Side-chain replacements in a minibinder against a TfoX N-terminal domain-containing protein

A lysine near the start of the target chain stood out at the binding site, ringed by acidic and hydrophobic side chains from a 70-residue helical minibinder. The target was a TfoX N-terminal domain-containing protein from Saccharospirillum. All structures and outcomes reported here are computed predictions, plausible but untested by experiment.

Target sequence: MDKINRSRRIHYLLQFIPEDLTPQVGIYFGEHVVRVEGQLCLVVTLDGDVGIRATDPELEAKLLRTCGRRNWVAHGRVYEQWYLLPGDQALGQAPVTDWVRQSAEGSAALARREEARMRS

Starting binder: QSEEEVRKRFEEGVQDYREIREEFREYLEKHGGNADPTEVELYENLIRDYAEEIIDYIKTPDFQEWLKSQ

Here is the predicted structure of the unmutated complex.
């Protein structure tokens, strides 16, 4: 998938993340990502697949049932907590919109726990 | 990260940036004064995103170590 269509896709998915989490689009090793409080939660791969970070066991079980063990692989590394949806799915409908929101919320919670740990 | 991995990572970022700039130039050449402002904004944002990735990578310890070894 070309760069402009991947950019359109990540910006489309951004709308399902609560604005109060201040999600930021960026590039990570050539792939479009969203960060919340410095934590990656969403990726659009070079192939146009949507990677969602499983931030808790309940979300992971849902992603695993839908995606199987299709994990995000980038720069020679396997991201085992990240599950890939084919980009040609209906990304603007439940349950995908719920999973995007849940991943962003969970990533913000992880960032806050890490921040609290570093201050102690 | 190995010296070759740092070099490859940087070269890929620069190549991606050059490609999106060339795509934008071709778009503007094709459409002239009839370019869609929404499409222009998408290209400009994309060019900025790739430029920021390069700038951010240059600042990393891995890149700085590689640069010192050259």
């Amino acid at each position: 998938m070309d760069k402009i269509n991947r950019s359109r896709r990540i910006h489309y998915l951004l709308q399902f993340i609560p604005e109060d989490l201040t999600p930021q689009v960026g590039i990570y090793f050539g792939e479009h990502v969203v960060r919340v409080e410095g934590q990656l939660c969403l990726v659009v791969t070079l192939d146009g697949d949507v990677g969602i970070r499983a931030t808790d066991p309940e979300l992971e079980a849902k992603l695993l049932r839908t995606c199987g063990r299709r994990n995000w692989v980038a720069h020679g590394r396997v991201y085992e907590q990240w599950y890939l949806l084919p980009g040609d799915q209906a990304l603007g409908q439940a349950p995908v919109t719920d999973w995007v929101r849940q991943s962003a919320e969970g990533s913000a919670a992880l960032a806050r726990r890490e921040e609290a740990r570093m201050r102690s | 990260q190995s010296e070759e991995e740092v070099r490859k990572r940087f070269e890929e970022g620069v190549q991606d940036y050059r490609e999106i700039r060339e795509e934008f130039r071709e778009y503007l050449e094709k459409h002239g004064g009839n370019a869609d402002p929404t499409e222009v904004e998408l290209y400009e944002n994309l060019i900025r995103d790739y430029a920021e990735e390069i700038i951010d990578y240059i600042k990393t310890p891995d890149f700085q170590e590689w640069l010192k070894s050259q």

That lysine, target Lys3, formed salt bridges with binder Asp16 and Glu19 and lay against binder Ile20 and Tyr50. Along the binder's second helix, Glu39 paired with target Arg8, while Leu42, Tyr43 and Leu46 covered target Ile4. Further along, binder Asp49, Tyr50 and Glu53 met Ile27 on a target strand. Each trial was made on, and compared with, the best design so far, called the template.

Trial 1 introduced R9F+E53D, and predicted affinity rose. In the binder's first helix, Arg9 had rested on target Phe29, whereas Phe9 met target His75, and binder Tyr57 now lay against Phe29. The shorter Asp53 preserved the glutamate's contact with target Ile27 and its hydrogen bonds to the backbone of target Phe29 and Gly30. Neither replacement could be credited alone, and both entered the template.

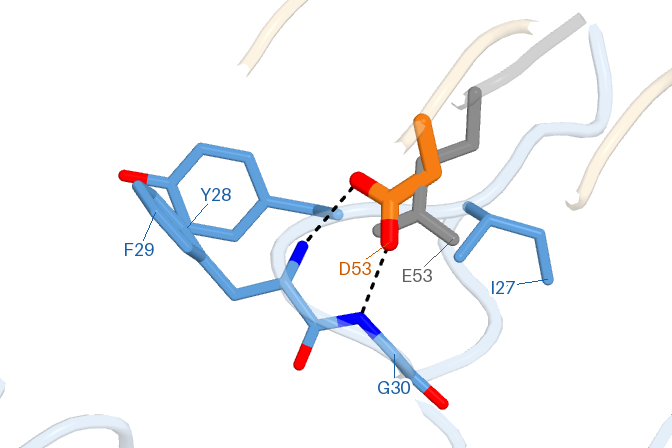
E53D is shown with the old side chain in gray, the new one in orange, and target Ile27, Tyr28, Phe29 and Gly30 in blue. These views use one predicted model apiece and draw its polar contacts as dashes; some don't hold up in repeat predictions, and the text doesn't count them.

With L42Y in trial 2, predicted affinity fell sharply. Binder Leu42 had touched target Ile4 from the second helix, but the tyrosine variant could not be placed reliably on the target. The larger ring may have been hard to accommodate in this particular template.

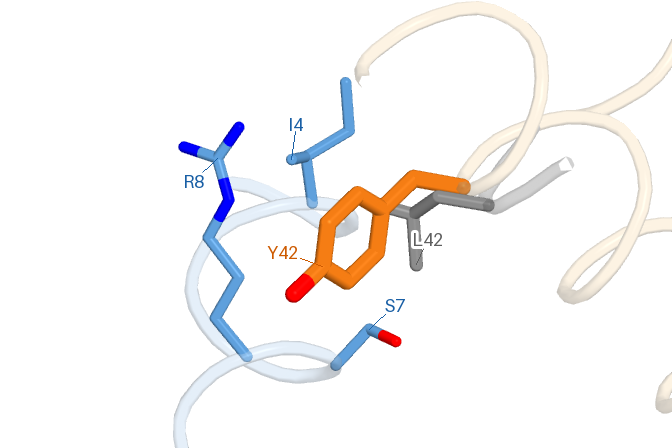
L42Y is shown beside target Ile4, Ser7 and Arg8.

Trial 3 tested I20W and produced a large fall in predicted affinity. Ile20, in the binder's first helix, had lain against target Lys3, and with tryptophan no dependable binding arrangement emerged. The bulky indole probably crowded the space around the lysine.

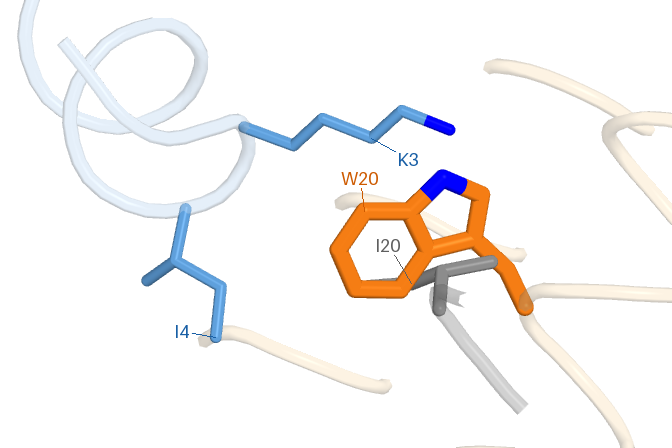
I20W appears with target Lys3 and Ile4.

After D53Y in trial 4, predicted affinity fell. Binder Tyr53 still touched target Ile27 but gave up the backbone hydrogen bonds to target Phe29 and Gly30, suggesting that this loop was better served by a carboxylate. Binder Leu46 also parted from target His32, and binder Tyr57 from target Phe29. New contacts from binder Asn45 and Asp49 to target His11 did not make up the difference.

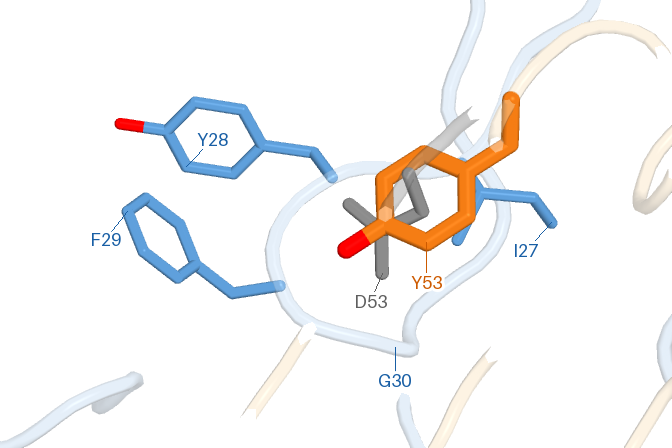
D53Y is drawn next to target Ile27, Tyr28, Phe29 and Gly30.

Trial 5 combined E19K+E39V, and predicted affinity fell steeply. The binder's glutamates had formed salt bridges with target Lys3 and Arg8, respectively, and without them its position became uncertain. Putting a positive charge near the lysine and removing the arginine's partner were both plausible causes.

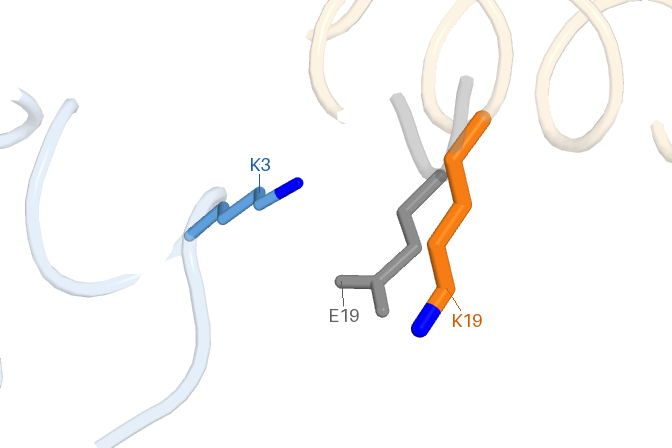
E19K is shown with target Lys3.

Y50K, in trial 6, brought a large fall in predicted affinity. The ring of binder Tyr50 had spanned target Lys3, Ile27 and His32, and the lysine variant gave no trustworthy complex. A flexible, positive side chain probably could not replace that broad surface, especially beside another lysine.

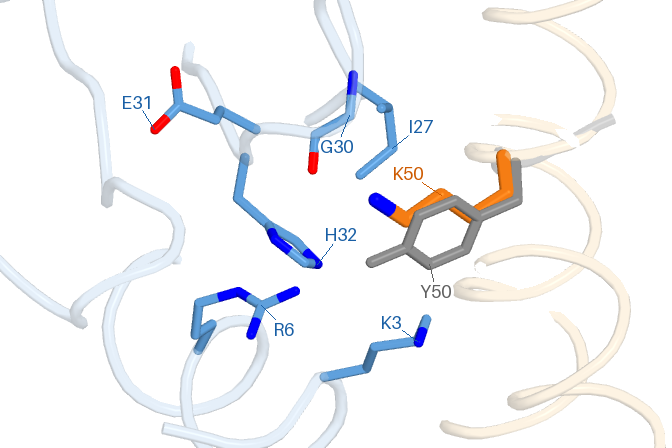
Y50K is laid onto the earlier design's pose, near target Lys3, Ile27 and His32.

In trial 7 the replacement was L42P, and predicted affinity fell heavily. Binder Leu42 had contacted target Ile4, whereas the proline variant had no well-defined place on the target. Proline lacks the backbone hydrogen that helical bonding requires, so it may have distorted the second helix.

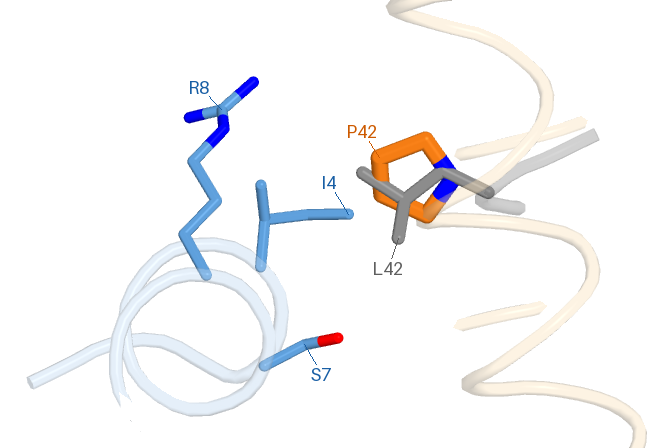
L42P is laid onto the earlier design's pose, beside target Ile4, Ser7 and Arg8.

Trial 8 made I20R+Y43R, and predicted affinity fell far below the template's. Binder Ile20 and Tyr43 had leaned on target Lys3 and Ile4, respectively, and the arginines' contacts could not be established. Long, positive side chains presumably suited neither the hydrophobic Ile4 nor the basic target helix around it.

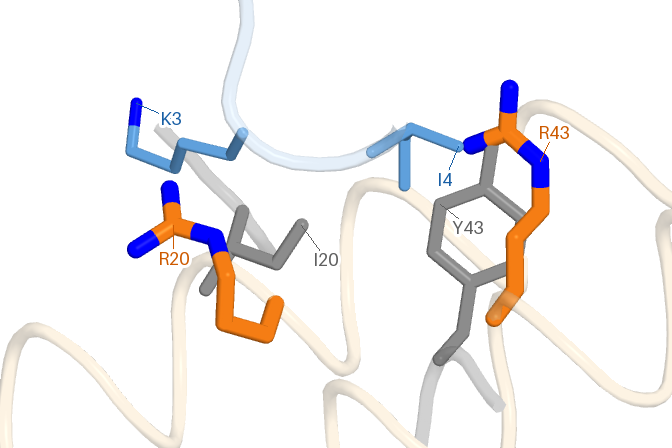
I20R+Y43R appears beside target Lys3 and Ile4.

With E23Y in trial 9, predicted affinity fell. Glu23, in the binder's first helix, had only grazed target Ile4, and the tyrosine settled against it. However, binder Leu42 lost its own contact with Ile4, and binder Leu46 lost target His32. The ring seemed to gain its place at the expense of existing packing.

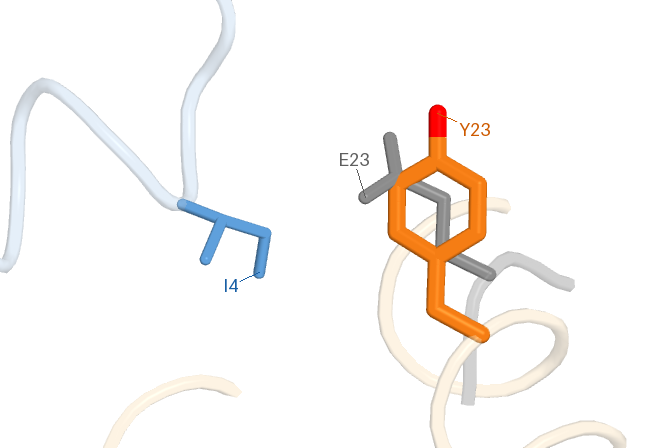
E23Y is drawn with target Ile4.

Trial 10 tested D16K+E19Y+E39S, and the fall in predicted affinity was large. The binder gave up the acids that had paired with target Lys3 and Arg8, and no reliable bound structure was found. As in trial 5, the result pointed to a need for complementary charge without singling out a position.

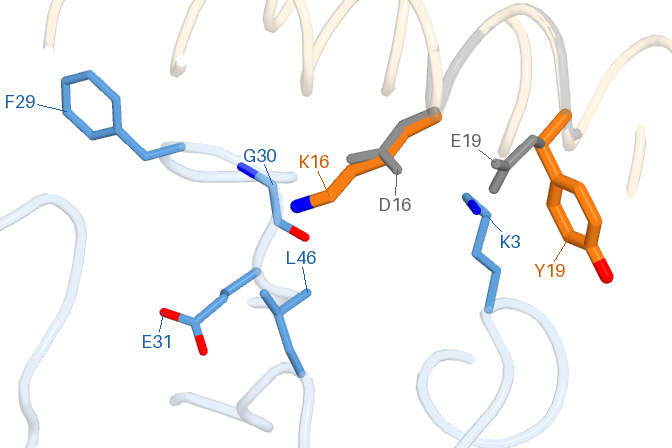
D16K+E19Y is laid onto the earlier design's pose, with target Lys3, Phe29, Gly30 and Glu31.

Under I20F+L42A+L46F in trial 11, predicted affinity fell sharply. Binder Ile20 had touched target Lys3, binder Leu42 target Ile4, and binder Leu46 target Ile4, Ser7 and His32. The variant's placement was unresolved. All the new side chains were hydrophobic, so shape probably mattered here as well as nonpolar character.

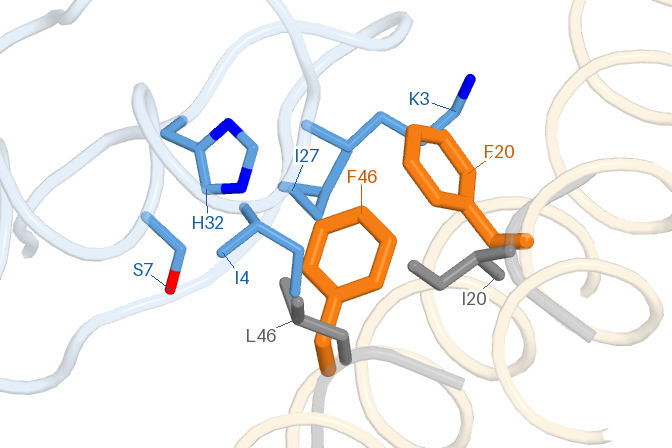
L46F+I20F is laid onto the earlier design's pose, among target Lys3, Ile4, Ser7, Ile27 and His32.

Trial 12 introduced G13R, and predicted affinity rose. Gly13, in the binder's first helix, had made no lasting contact, whereas arginine reached target Phe29. Its long side chain can lie along an aromatic ring, and replacing glycine may also have steadied the helix. Arg13 joined the template.

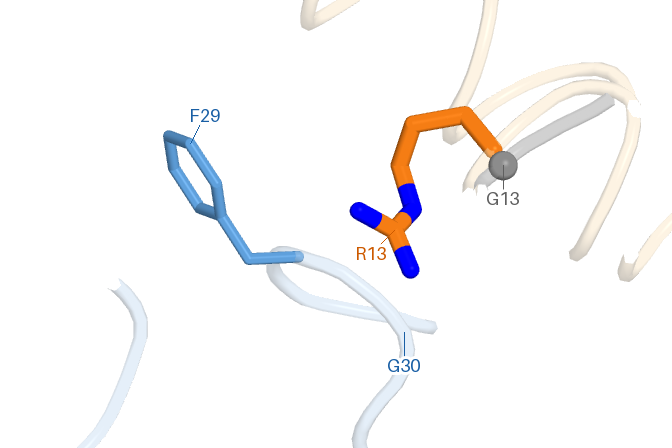
G13R is shown near target Phe29 and Gly30.

R13G+T38E followed in trial 13, and predicted affinity fell. Restoring glycine removed the contact between binder position 13 and target Phe29, while position 38 in the second helix had no consistent target partner as either residue. Given trial 12, the loss of arginine was the likelier cause.

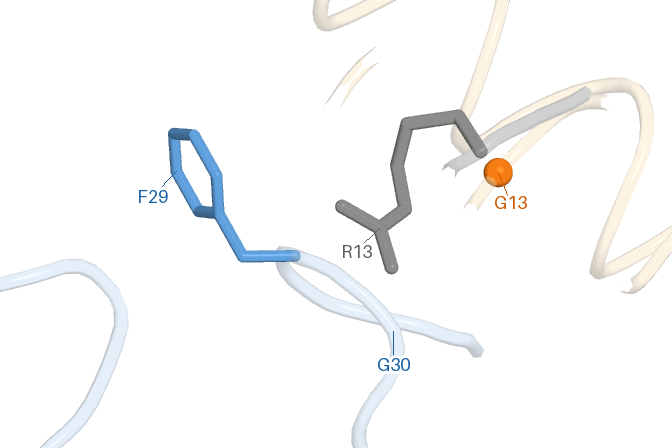
R13G appears with target Phe29 and Gly30.

Trial 14 paired R13S+D49Y, and predicted affinity fell steeply. Binder Asp49 had only brushed target Ile27, whereas Tyr49 lay on target Val25 and Ile27 and hydrogen-bonded to target His11. Binder Leu46 also reached target Lys3. Against this, binder Ser13 and Tyr57 no longer held target Phe29, and binder Asp53 lost its backbone hydrogen bonds to Phe29 and Gly30. Releasing that loop apparently outweighed the new contacts.

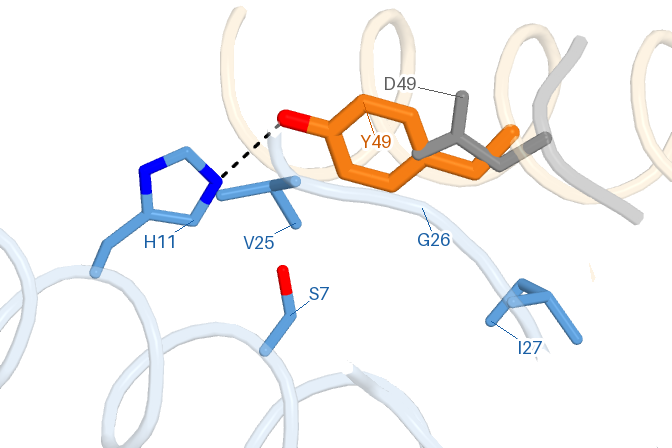
D49Y is drawn among target Ser7, His11, Val25, Gly26 and Ile27.

D62E, in trial 15, left predicted affinity essentially unchanged. Neither acid engaged the target steadily from this position in the binder's third helix, and the template kept aspartate.

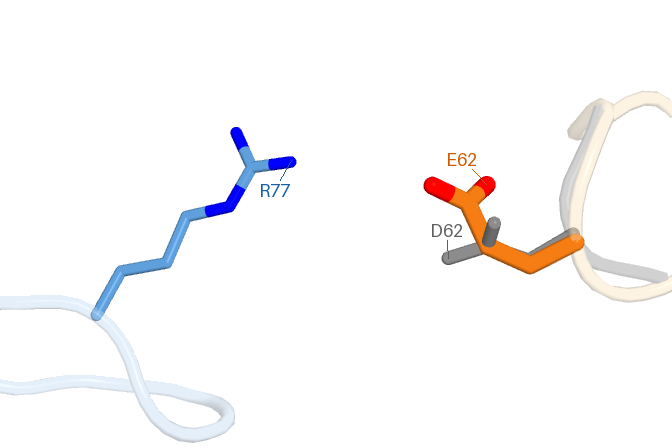
D62E is shown with target Arg77.

Trial 16 tested D16W+Y50L, and predicted affinity fell by a wide margin. Binder Asp16 had formed a salt bridge with target Lys3, and binder Tyr50 had lain against that lysine and target Ile27. No credible complex emerged, possibly because the lysine lost both a charge partner and an aromatic neighbour.

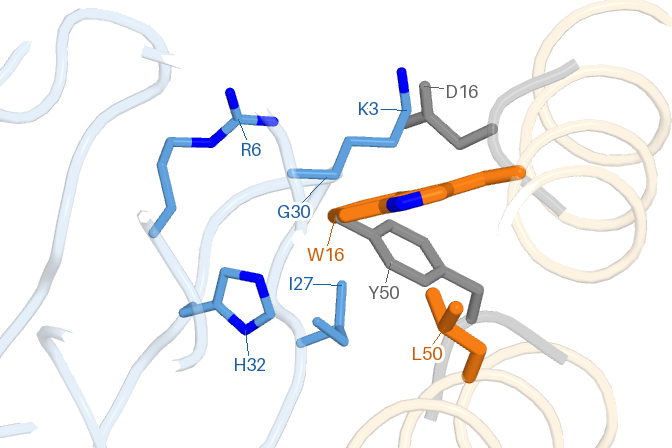
D16W+Y50L appears with target Lys3, Arg6, Ile27, Gly30 and His32.

With A35P in trial 17, predicted affinity stayed about level. This binder loop position made no sustained target contact before or after. Proline appeared tolerable there but was not carried forward.

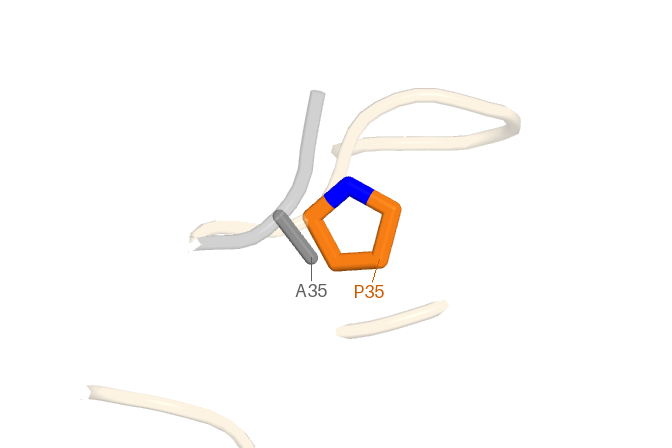
A35P is shown with no target residue near enough to be drawn.

Trial 18 made I20H, and predicted affinity fell sharply. Binder Ile20 had supported target Lys3, and the histidine variant could not be positioned with any certainty. Together with the earlier replacements here, this suggested a preference for a compact aliphatic side chain.

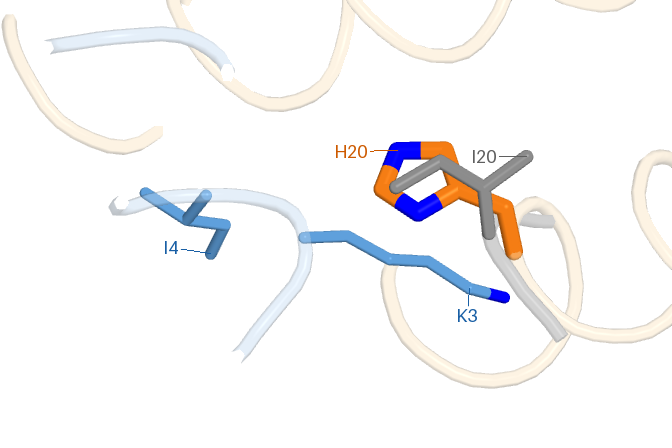
I20H is drawn beside target Lys3 and Ile4.

Trial 19 combined I20V+L42Y+D56N, and predicted affinity rose, making this the template. Binder Val20 kept the contact with target Lys3, and binder position 56 had no steady partner before or after. Where Leu42 had touched target Ile4, Tyr42 hydrogen-bonded to target Ser7 and lay against target Arg8 and His11. Binder Glu23 gained contact with target Ile4 as binder Tyr43 lost it, and binder Tyr50 formed a hydrogen bond to target His32. Binder Arg13 shifted from target Phe29 to Gly30, and binder Phe9 left target His75.

L42Y alone had caused a large predicted fall in trial 2, so its effect evidently depended on its surroundings. The smaller valine may have let the helices settle differently, but Asn56 and the inherited Arg13 also distinguished the two variants, and no trial isolated the cause.

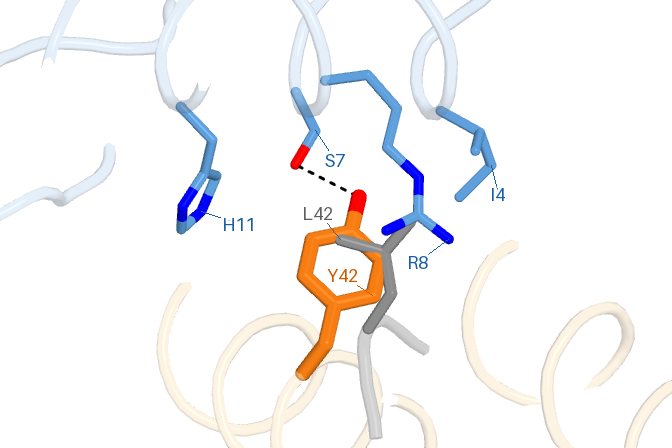
L42Y is shown among target Ile4, Ser7, Arg8 and His11.

The design from trial 19 was the best overall, carrying R9F+G13R+I20V+L42Y+E53D+D56N. Its predicted affinity was far above that of the starting binder, and its interface was modelled with confidence.

Final binder: QSEEEVRKFFEERVQDYREVREEFREYLEKHGGNADPTEVEYYENLIRDYAEDIINYIKTPDFQEWLKSQ

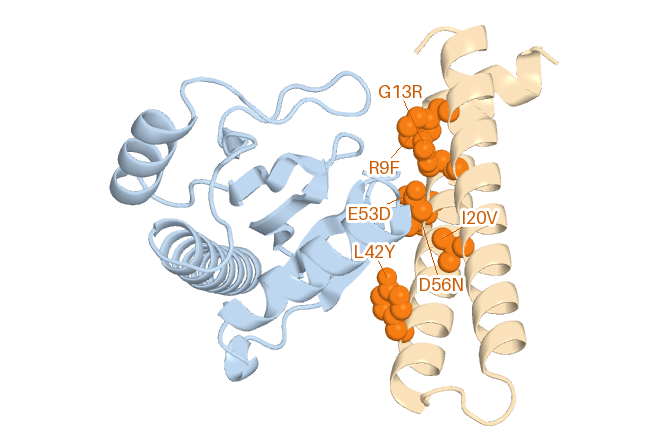
The whole final complex is shown with the target in pale blue, the binder in pale orange and the side chains that differ from the start as orange spheres.

On the target's basic helix, the predictions favored acids at binder positions 16 and 19 for target Lys3, and at 39 for target Arg8, although these were only replaced in combinations. They also favored a compact aliphatic residue, isoleucine or valine, at position 20, and tyrosine at 50 to span target Lys3, Ile27 and His32. Binder Leu46 rested on target Ser7. Tyrosine at 42 reached target Ser7, Arg8 and His11, but was favored only in the design that also carried Arg13, Val20 and Asn56.

At the target's Phe29 and Gly30 loop, the predictions favored a carboxylate at binder position 53 to accept backbone hydrogen bonds and arginine at 13, with binder Phe9, Tyr57 and Thr60 gathered around Phe29. They weighed against rings at position 20, proline at 42, positive charges close to target Lys3, and added aromatic contacts that displaced existing packing or loosened the hold on the loop.